Researcher: The surface our binder covers on the target, an Mrr restriction system protein from Methanobrevibacter, is a patchwork of short helical stretches and loops, one of them rich in glycine. The binder is an 81-residue helical minibinder.

The target sequence is: MVSDIIDYPSDNFFKLIIDLLVSMGYGGGRKQTQSNLKIMDNKTIFVEGIINEDILGLRKIYLKAIQSKDNISQDEIQDFMKKLNTCNAENGILITTSDFEINEFTKNNNIRLINGSELINLISEYGT

The starting binder is: MSRVQRGARRYLRYIIRLVKRAMKSAGKSDSEFEENKRYLKGVYRRALKEGKIKTPKQLRNLRKYFDRFLRRLRKELKKEQ

Backbone model:
């Protein structure tokens, strides 16, 4: 099942991420969520942007979702945290279709790390 | 389910009805309505999971969120006509 998502055409991966976020009540609605995210191809395919936490738009979330078979390194997690600290966002969500290297989830109240297994569970739970 | 949570669920159903009516009157597709319904249900479920539907004040805040969504939607629908 995770391998299925890894092999998605990039447009389908983009749609999946948007659908999931909307179903979880993020972004203020589909139009707003889609307009705040871009799909990128820079050595890997990923979705990135700053979305609204809710309809009020007062709090922001820095979102990055990586479509890759390679695990996400600690350096990449640190780069994500650096970007979060410099952008206009209170919280971060980092998603990978694979896993996080060393699987050391530094507890950080501002960041949620979602690996491929959790991504599948969320998709099932929210019916996307 | 607490009294506050039941109130939130009733208001969610009410708001979904109003959204459906407004979108149908504006000629929007069932698919477009279902997207809005899914989002509104998502807001309710996330608020439950985050413990934000426990007090009357929290219920009022949630109702304000739903009301603002409907107002924005009506404005967008009117602009497209």
């Amino acid at each position: 099942m995770v391998s299925d998502i890894i092999d998605y055409p990039s447009d389908n991966f983009f749609k999946l991420i948007i659908d999931l976020l909307v179903s979880m009540g993020y972004g203020g609605g589909r139009k707003q969520t889609q307009s705040n995210l871009k799909i990128m191809d820079n050595k890997t395919i990923f979705v990135e942007g700053i979305i609204n936490e809710d309809i009020l738009g007062l709090r922001k979330i820095y979102l990055k979702a990586i479509q890759s078979k390679d695990n996400i390194s600690q350096d990449e997690i640190q780069d994500f945290m650096k970007k979060l600290n410099t952008c206009n966002a209170e919280n971060g969500i980092l998603i990978t279709t694979s896993d996080f290297e060393i699987n050391e989830f530094t507890k950080n109240n501002n960041i949620r790390l979602i690996n491929g297994s959790e991504l599948i569970n969320l998709i099932s739970e929210y019916g996307t | 389910m607490s009294r506050v949570q039941r109130g939130a669920r009733r208001y969610l159903r009410y708001i979904i009805r109003l959204v459906k009516r407004a979108m149908k009157s504006a000629g929007k597709s069932d698919s477009e309505f279902e997207e809005n319904k899914r989002y509104l249900k998502g807001v309710y479920r996330r608020a439950l999971k985050e413990g934000k539907i426990k007090t009357p004040k929290q219920l009022r805040n949630l109702r304000k969120y739903f009301d603002r969504f409907l107002r924005r939607l009506r404005k967008e629908l009117k602009k497209e006509q």

Modeller: All the structures and binding outcomes here are computed, not measured, and may be mistaken. The binder's second helix lies across the target's S23 to R30 and reaches its E125 and Y126. The third helix meets the target's D54 to L56, K31 and Q32. Each candidate is compared with the reference, the best design so far.

Researcher: Take E35D, Y44M and N61R together. Binder E35, in helix 2, forms a salt bridge with target R30 but also lies near the negative D19. Binder Y44 in helix 2 and N61 in helix 3 have no lasting target contact. How does this candidate bind?

Modeller: More tightly than the reference, by prediction, so all three carry forward. D35 keeps the salt bridge and is no longer close to D19, suggesting that the shorter acid escapes some repulsion. M44 and R61 stay off the target. Binder Y39 now also touches target Y26, and binder R45 hydrogen-bonds to the target's E125 backbone. No single substitution can take the credit.

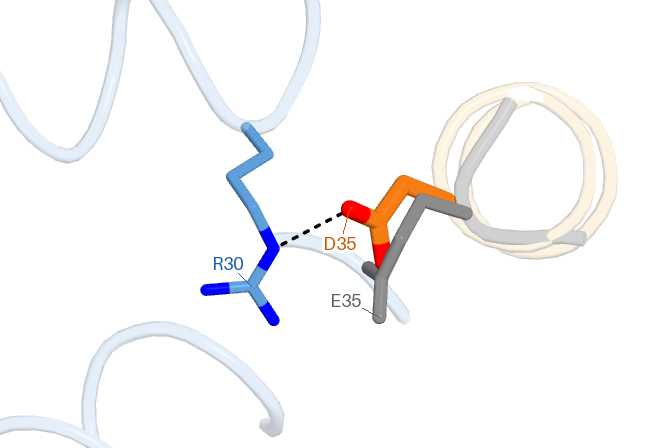
E35D beside target R30, with the old side chain gray, the new one orange and the target's residues blue. Throughout, dashed lines are the polar contacts of just the one model drawn; some don't hold up in repeat predictions, and the text doesn't count them.

Researcher: Binder F69, in helix 3, rests against target I55. True or false: F69Y costs some binding.

Modeller: False; it is predicted to gain, and Y69 joins the reference. The tyrosine keeps a ring against the hydrophobic I55. Its hydroxyl finds no steady partner on the target, so the contacts leave the gain unexplained.

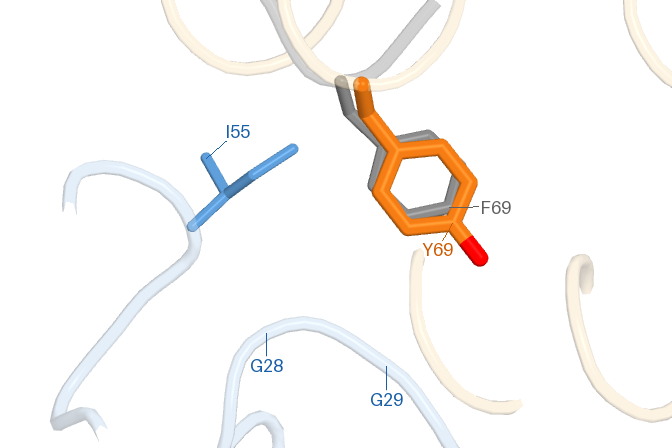
F69Y with target G28, G29 and I55.

Researcher: Binder V19, in helix 1, makes no regular contact with the target. With V19A, is the complex more or less stable?

Modeller: Less stable in the prediction, so valine stays. A19 is also off the interface, but binder Y39 loses a hydrogen bond to the target's G28 backbone. The larger valine may help hold the binder's helices in position.

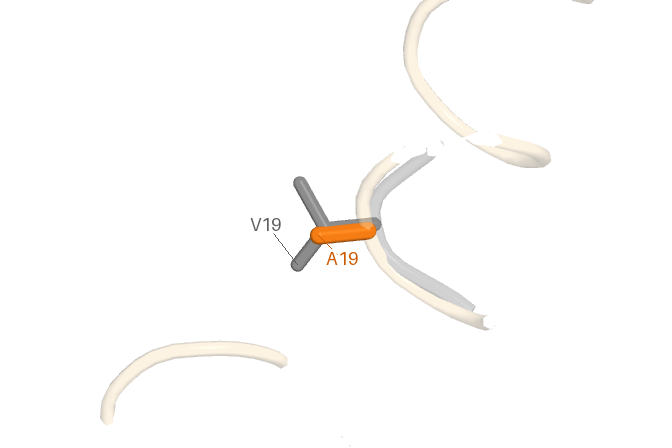
V19A, with no target residue near enough to draw.

Researcher: Binder V4 and Q5 in helix 1, and K75 in helix 3, have no steady hold on the target. Are V4L, Q5A and K75R together an improvement?

Modeller: No; predicted binding is neither better nor worse, and the reference stands. None of the new side chains engages the target, which probably explains the tie. Binder R38 gains a hydrogen bond to target S23, without evident benefit.

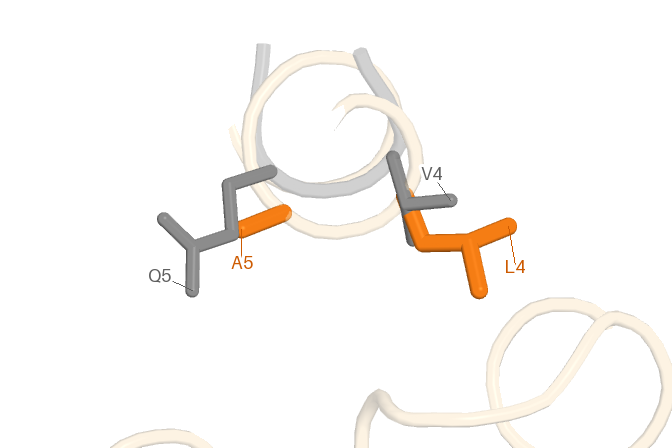
V4L and Q5A, with no target residue within drawing range.

Researcher: Binder A26, in helix 1, is also off the interface. How does the A26S candidate compare?

Modeller: It is expected to bind much as the reference does, and is not kept. The serine makes no lasting target contact. Binder R72 settles against target Q32 and binder E76 hydrogen-bonds to it, apparently to little effect.

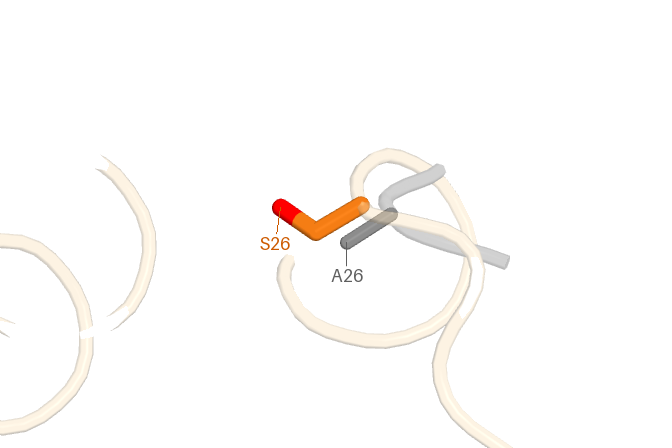
A26S, with no target residue close enough to show.

Researcher: Binder K49, in helix 2, forms a salt bridge with target E125 and a hydrogen bond with Y126. True or false: K49A gives up some binding.

Modeller: False; modelled binding is retained, though with no gain the lysine stays. Alanine loses both interactions, and binder R46 loses its bond to the target's E53 backbone. Meanwhile binder K52 meets target L56, and binder R68 pairs with target D54. These may compensate, or the original salt bridge may be worth little, as is common for those exposed to water.

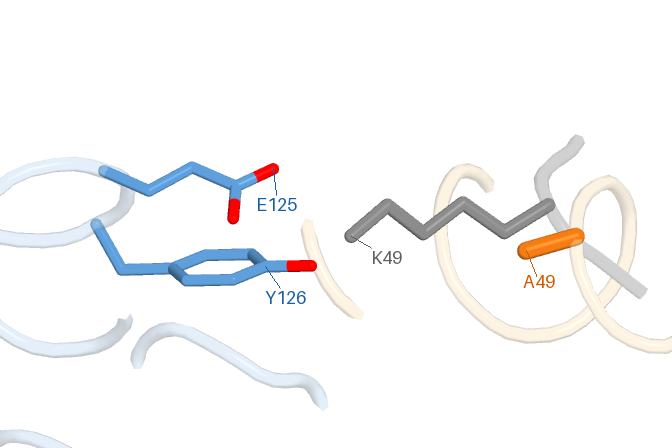
K49A with target E125 and Y126.

Researcher: Binder R38, in helix 2, lies against target S23, close to the target's similarly charged R30. What does R38Y do to the stability of the complex?

Modeller: The computed complex is far less stable, so arginine remains. The tyrosine touches target V22 and S23 and removes the like-charge pairing, which looks attractive on paper. A rigid ring may simply fit this helical surface less well than a flexible chain.

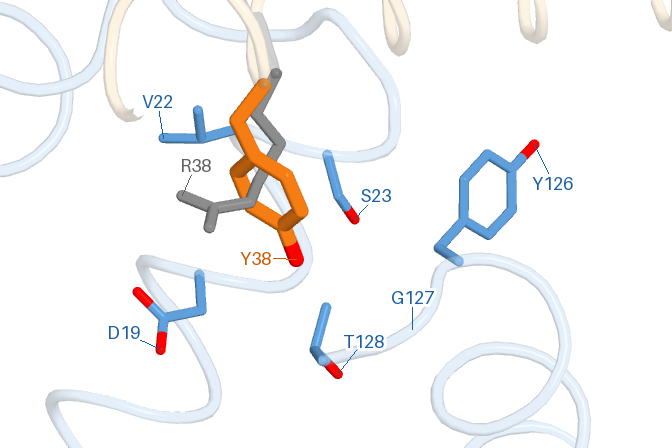
R38Y with nearby target residues, including D19, V22, S23 and Y126.

Researcher: Binder R46, in helix 2, hydrogen-bonds to the backbone of target G25 and E53 and leans on Y26. Does R46P improve binding?

Modeller: No, it is a large predicted regression and is dropped. The candidate cannot be placed on the target with confidence. Proline has no hydrogen-bond donor to offer those loops, and it probably distorts the helix too.

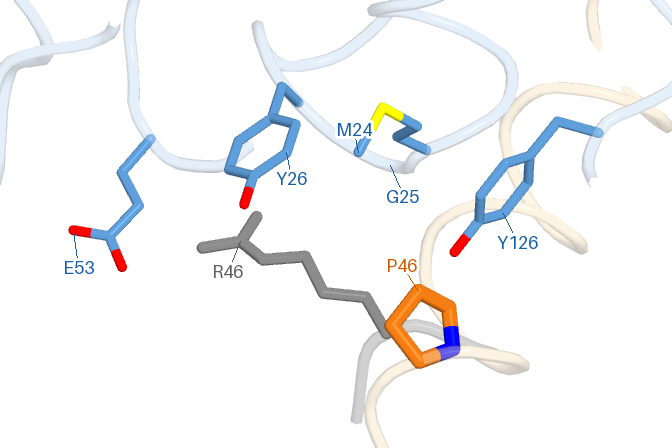
R46P laid onto the earlier design's pose, with target M24, G25, Y26, E53 and Y126.

Researcher: Binder K20, in helix 1, has no persistent target contact. How does K20R bind?

Modeller: About like the reference, according to the prediction, so K20 stays. The arginine is also off the interface, and the only addition is binder R72 touching target Q32. Exchanging positive side chains here seems to matter little.

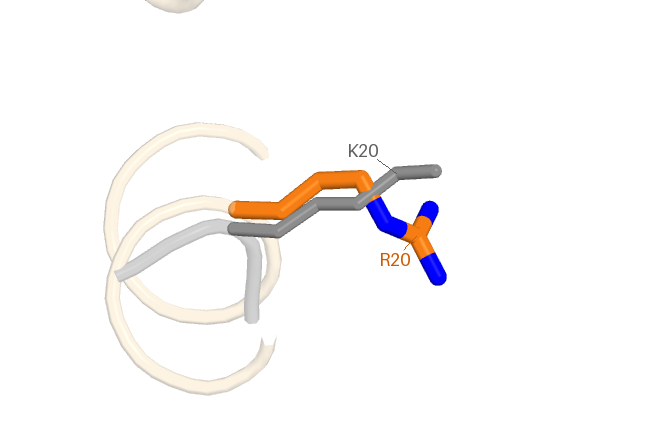
K20R, with no target residue near enough to appear.

Researcher: Binder G42, in helix 2, just grazes target S23, M24 and G25. True or false: G42R costs binding.

Modeller: True; much of the predicted binding is lost, and glycine stays. No reliable bound arrangement emerges. The helix probably passes so close to the target here that an arginine has nowhere to go.

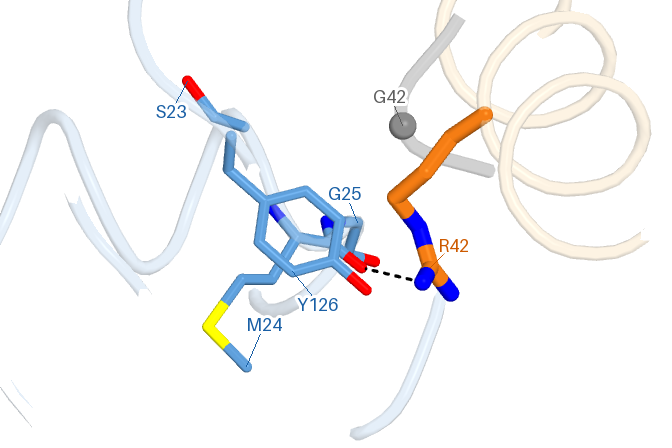
G42R with target S23, M24, G25 and Y126.

Researcher: Back to binder R46, which bonds to the target's G25 and E53 backbone beside Y26. Is the complex more or less stable with R46Y?

Modeller: Far less stable, as modelled, so it is set aside. The tyrosine only brushes target M24 and Y26, and the backbone bonds are gone. Tyrosine is much easier on a helix than proline, so the shared problem is probably the loss of arginine's reach and hydrogen-bond donors.

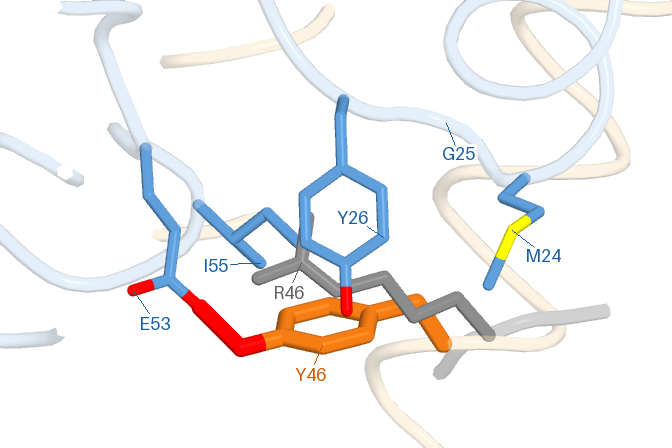
R46Y with target M24, G25, Y26, E53 and I55.

Researcher: Is G42T an improvement, where the binder's glycine skims target S23 to G25?

Modeller: No, the prediction is a steep regression, again without a trustworthy placement, and G42 is retained. Even a modest, uncharged side chain does badly, which points to lack of room more than to charge.

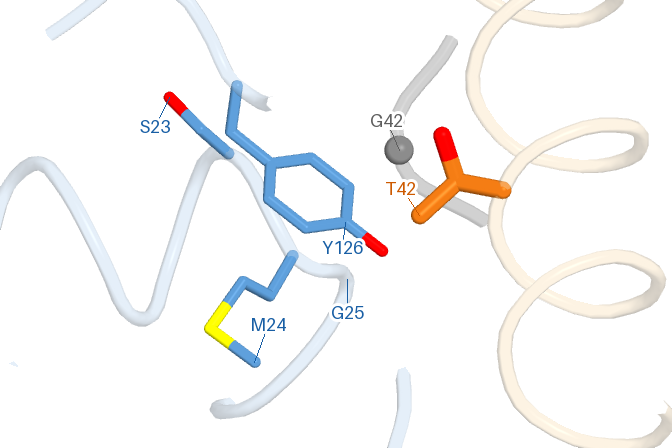
G42T with target S23, M24, G25 and Y126.

Researcher: How does R38H bind, replacing the binder arginine that touches target S23 near R30?

Modeller: More weakly than the reference, by prediction, so it is not adopted. Histidine keeps the contact with S23 and adds a hydrogen bond to it, so the contacts don't account for the loss. Both rings fall short of arginine, the larger by more, which fits a preference for a long, flexible side chain.

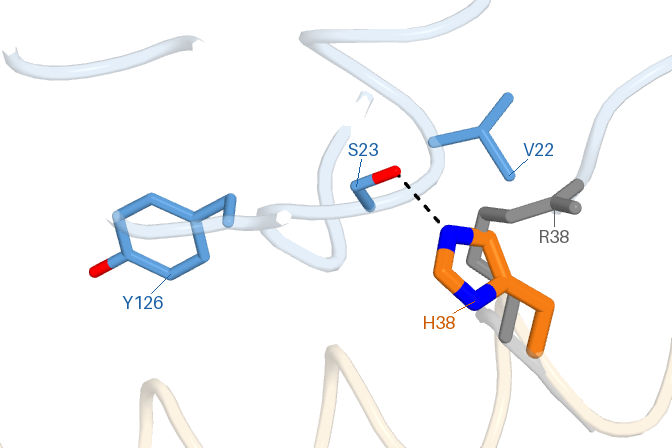
R38H with target V22, S23 and Y126.

Researcher: Binder Y69, in helix 3, sits against target I55. True or false: Y69Q sacrifices binding.

Modeller: True, the expected loss is large, and tyrosine stays. Glutamine makes no steady target contact. Binder Y65 shifts from target D54 toward L56, and binder R38 gains a hydrogen bond to target S23. Since phenylalanine and tyrosine both reach I55, that residue seems to need a broad hydrophobic partner.

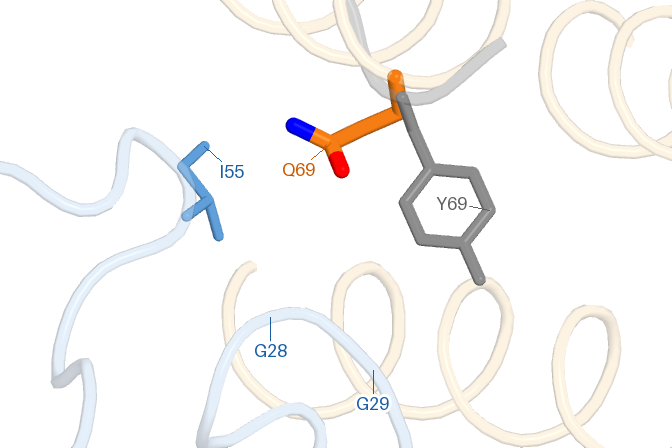
Y69Q with target G28, G29 and I55.

Researcher: Binder A22, in helix 1, has no regular contact with the target. Does A22L make the complex more or less stable?

Modeller: More stable, the prediction says, and this becomes the reference. Leucine doesn't engage the target either, so the contacts offer no explanation. It may fill space between the binder's helices and steady the binding face.

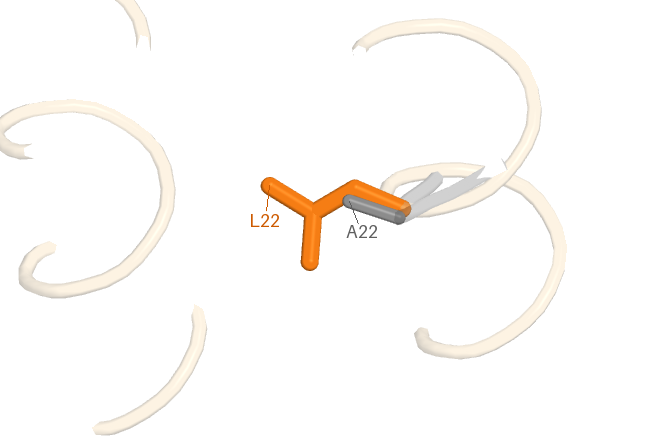
A22L, with no target residue close enough to draw.

Researcher: Now D35E, R38Q and R46H together, in binder helix 2. D35 pairs with target R30, and R38 touches target S23. R46 bonds to the target's G25 and E53 backbone, lies against Y26 and now also forms a salt bridge with E53. Is this an improvement?

Modeller: No, it is a major predicted regression, with no dependable bound structure, and none of it is kept. Losing R46 is a plausible cause given the other replacements there, but the three effects cannot be separated.

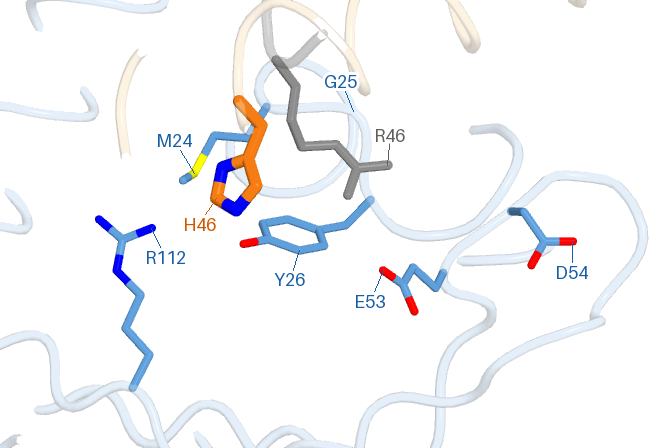
R46H with nearby target residues, including G25, Y26, E53 and D54.

Researcher: Which design comes out best overall?

Modeller: The one carrying A22L, E35D, Y44M, N61R and F69Y. It is predicted to bind far better than the start, with a confidently modelled interface.

Its sequence is: MSRVQRGARRYLRYIIRLVKRLMKSAGKSDSEFEDNKRYLKGVMRRALKEGKIKTPKQLRRLRKYFDRYLRRLRKELKKEQ

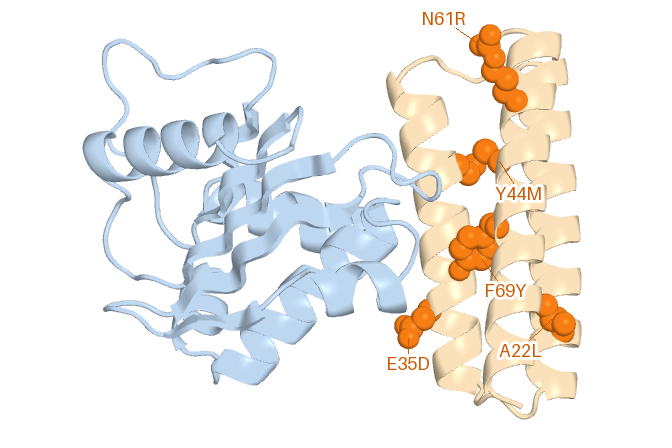
The final complex, with the target pale blue, the binder pale orange and the side chains that differ from the start as orange spheres.

Researcher: What does this target want from a binder?

Modeller: On binder helix 2, the predictions favor glycine at 42, close to target S23 to G25, and arginine at 46, bonding to the target's loop backbones and pairing with E53. They prefer arginine at 38 against target S23. The best design also has a short acid at 35 facing target R30, and Y39 across the glycine-rich loop, though neither is tested alone.

On helix 3, they favor an aromatic ring at 69 against target I55, preferably tyrosine. Binder Y65, R68 and R72 add contacts around it but are untested, while the salt bridge from binder K49 appears dispensable. Away from the target, valine at binder position 19 and leucine at 22 both do better than alanine.

The predictions argue against larger residues at 42, rings at 38, replacing the arginine at 46, and trading the ring at 69 for a polar side chain such as glutamine.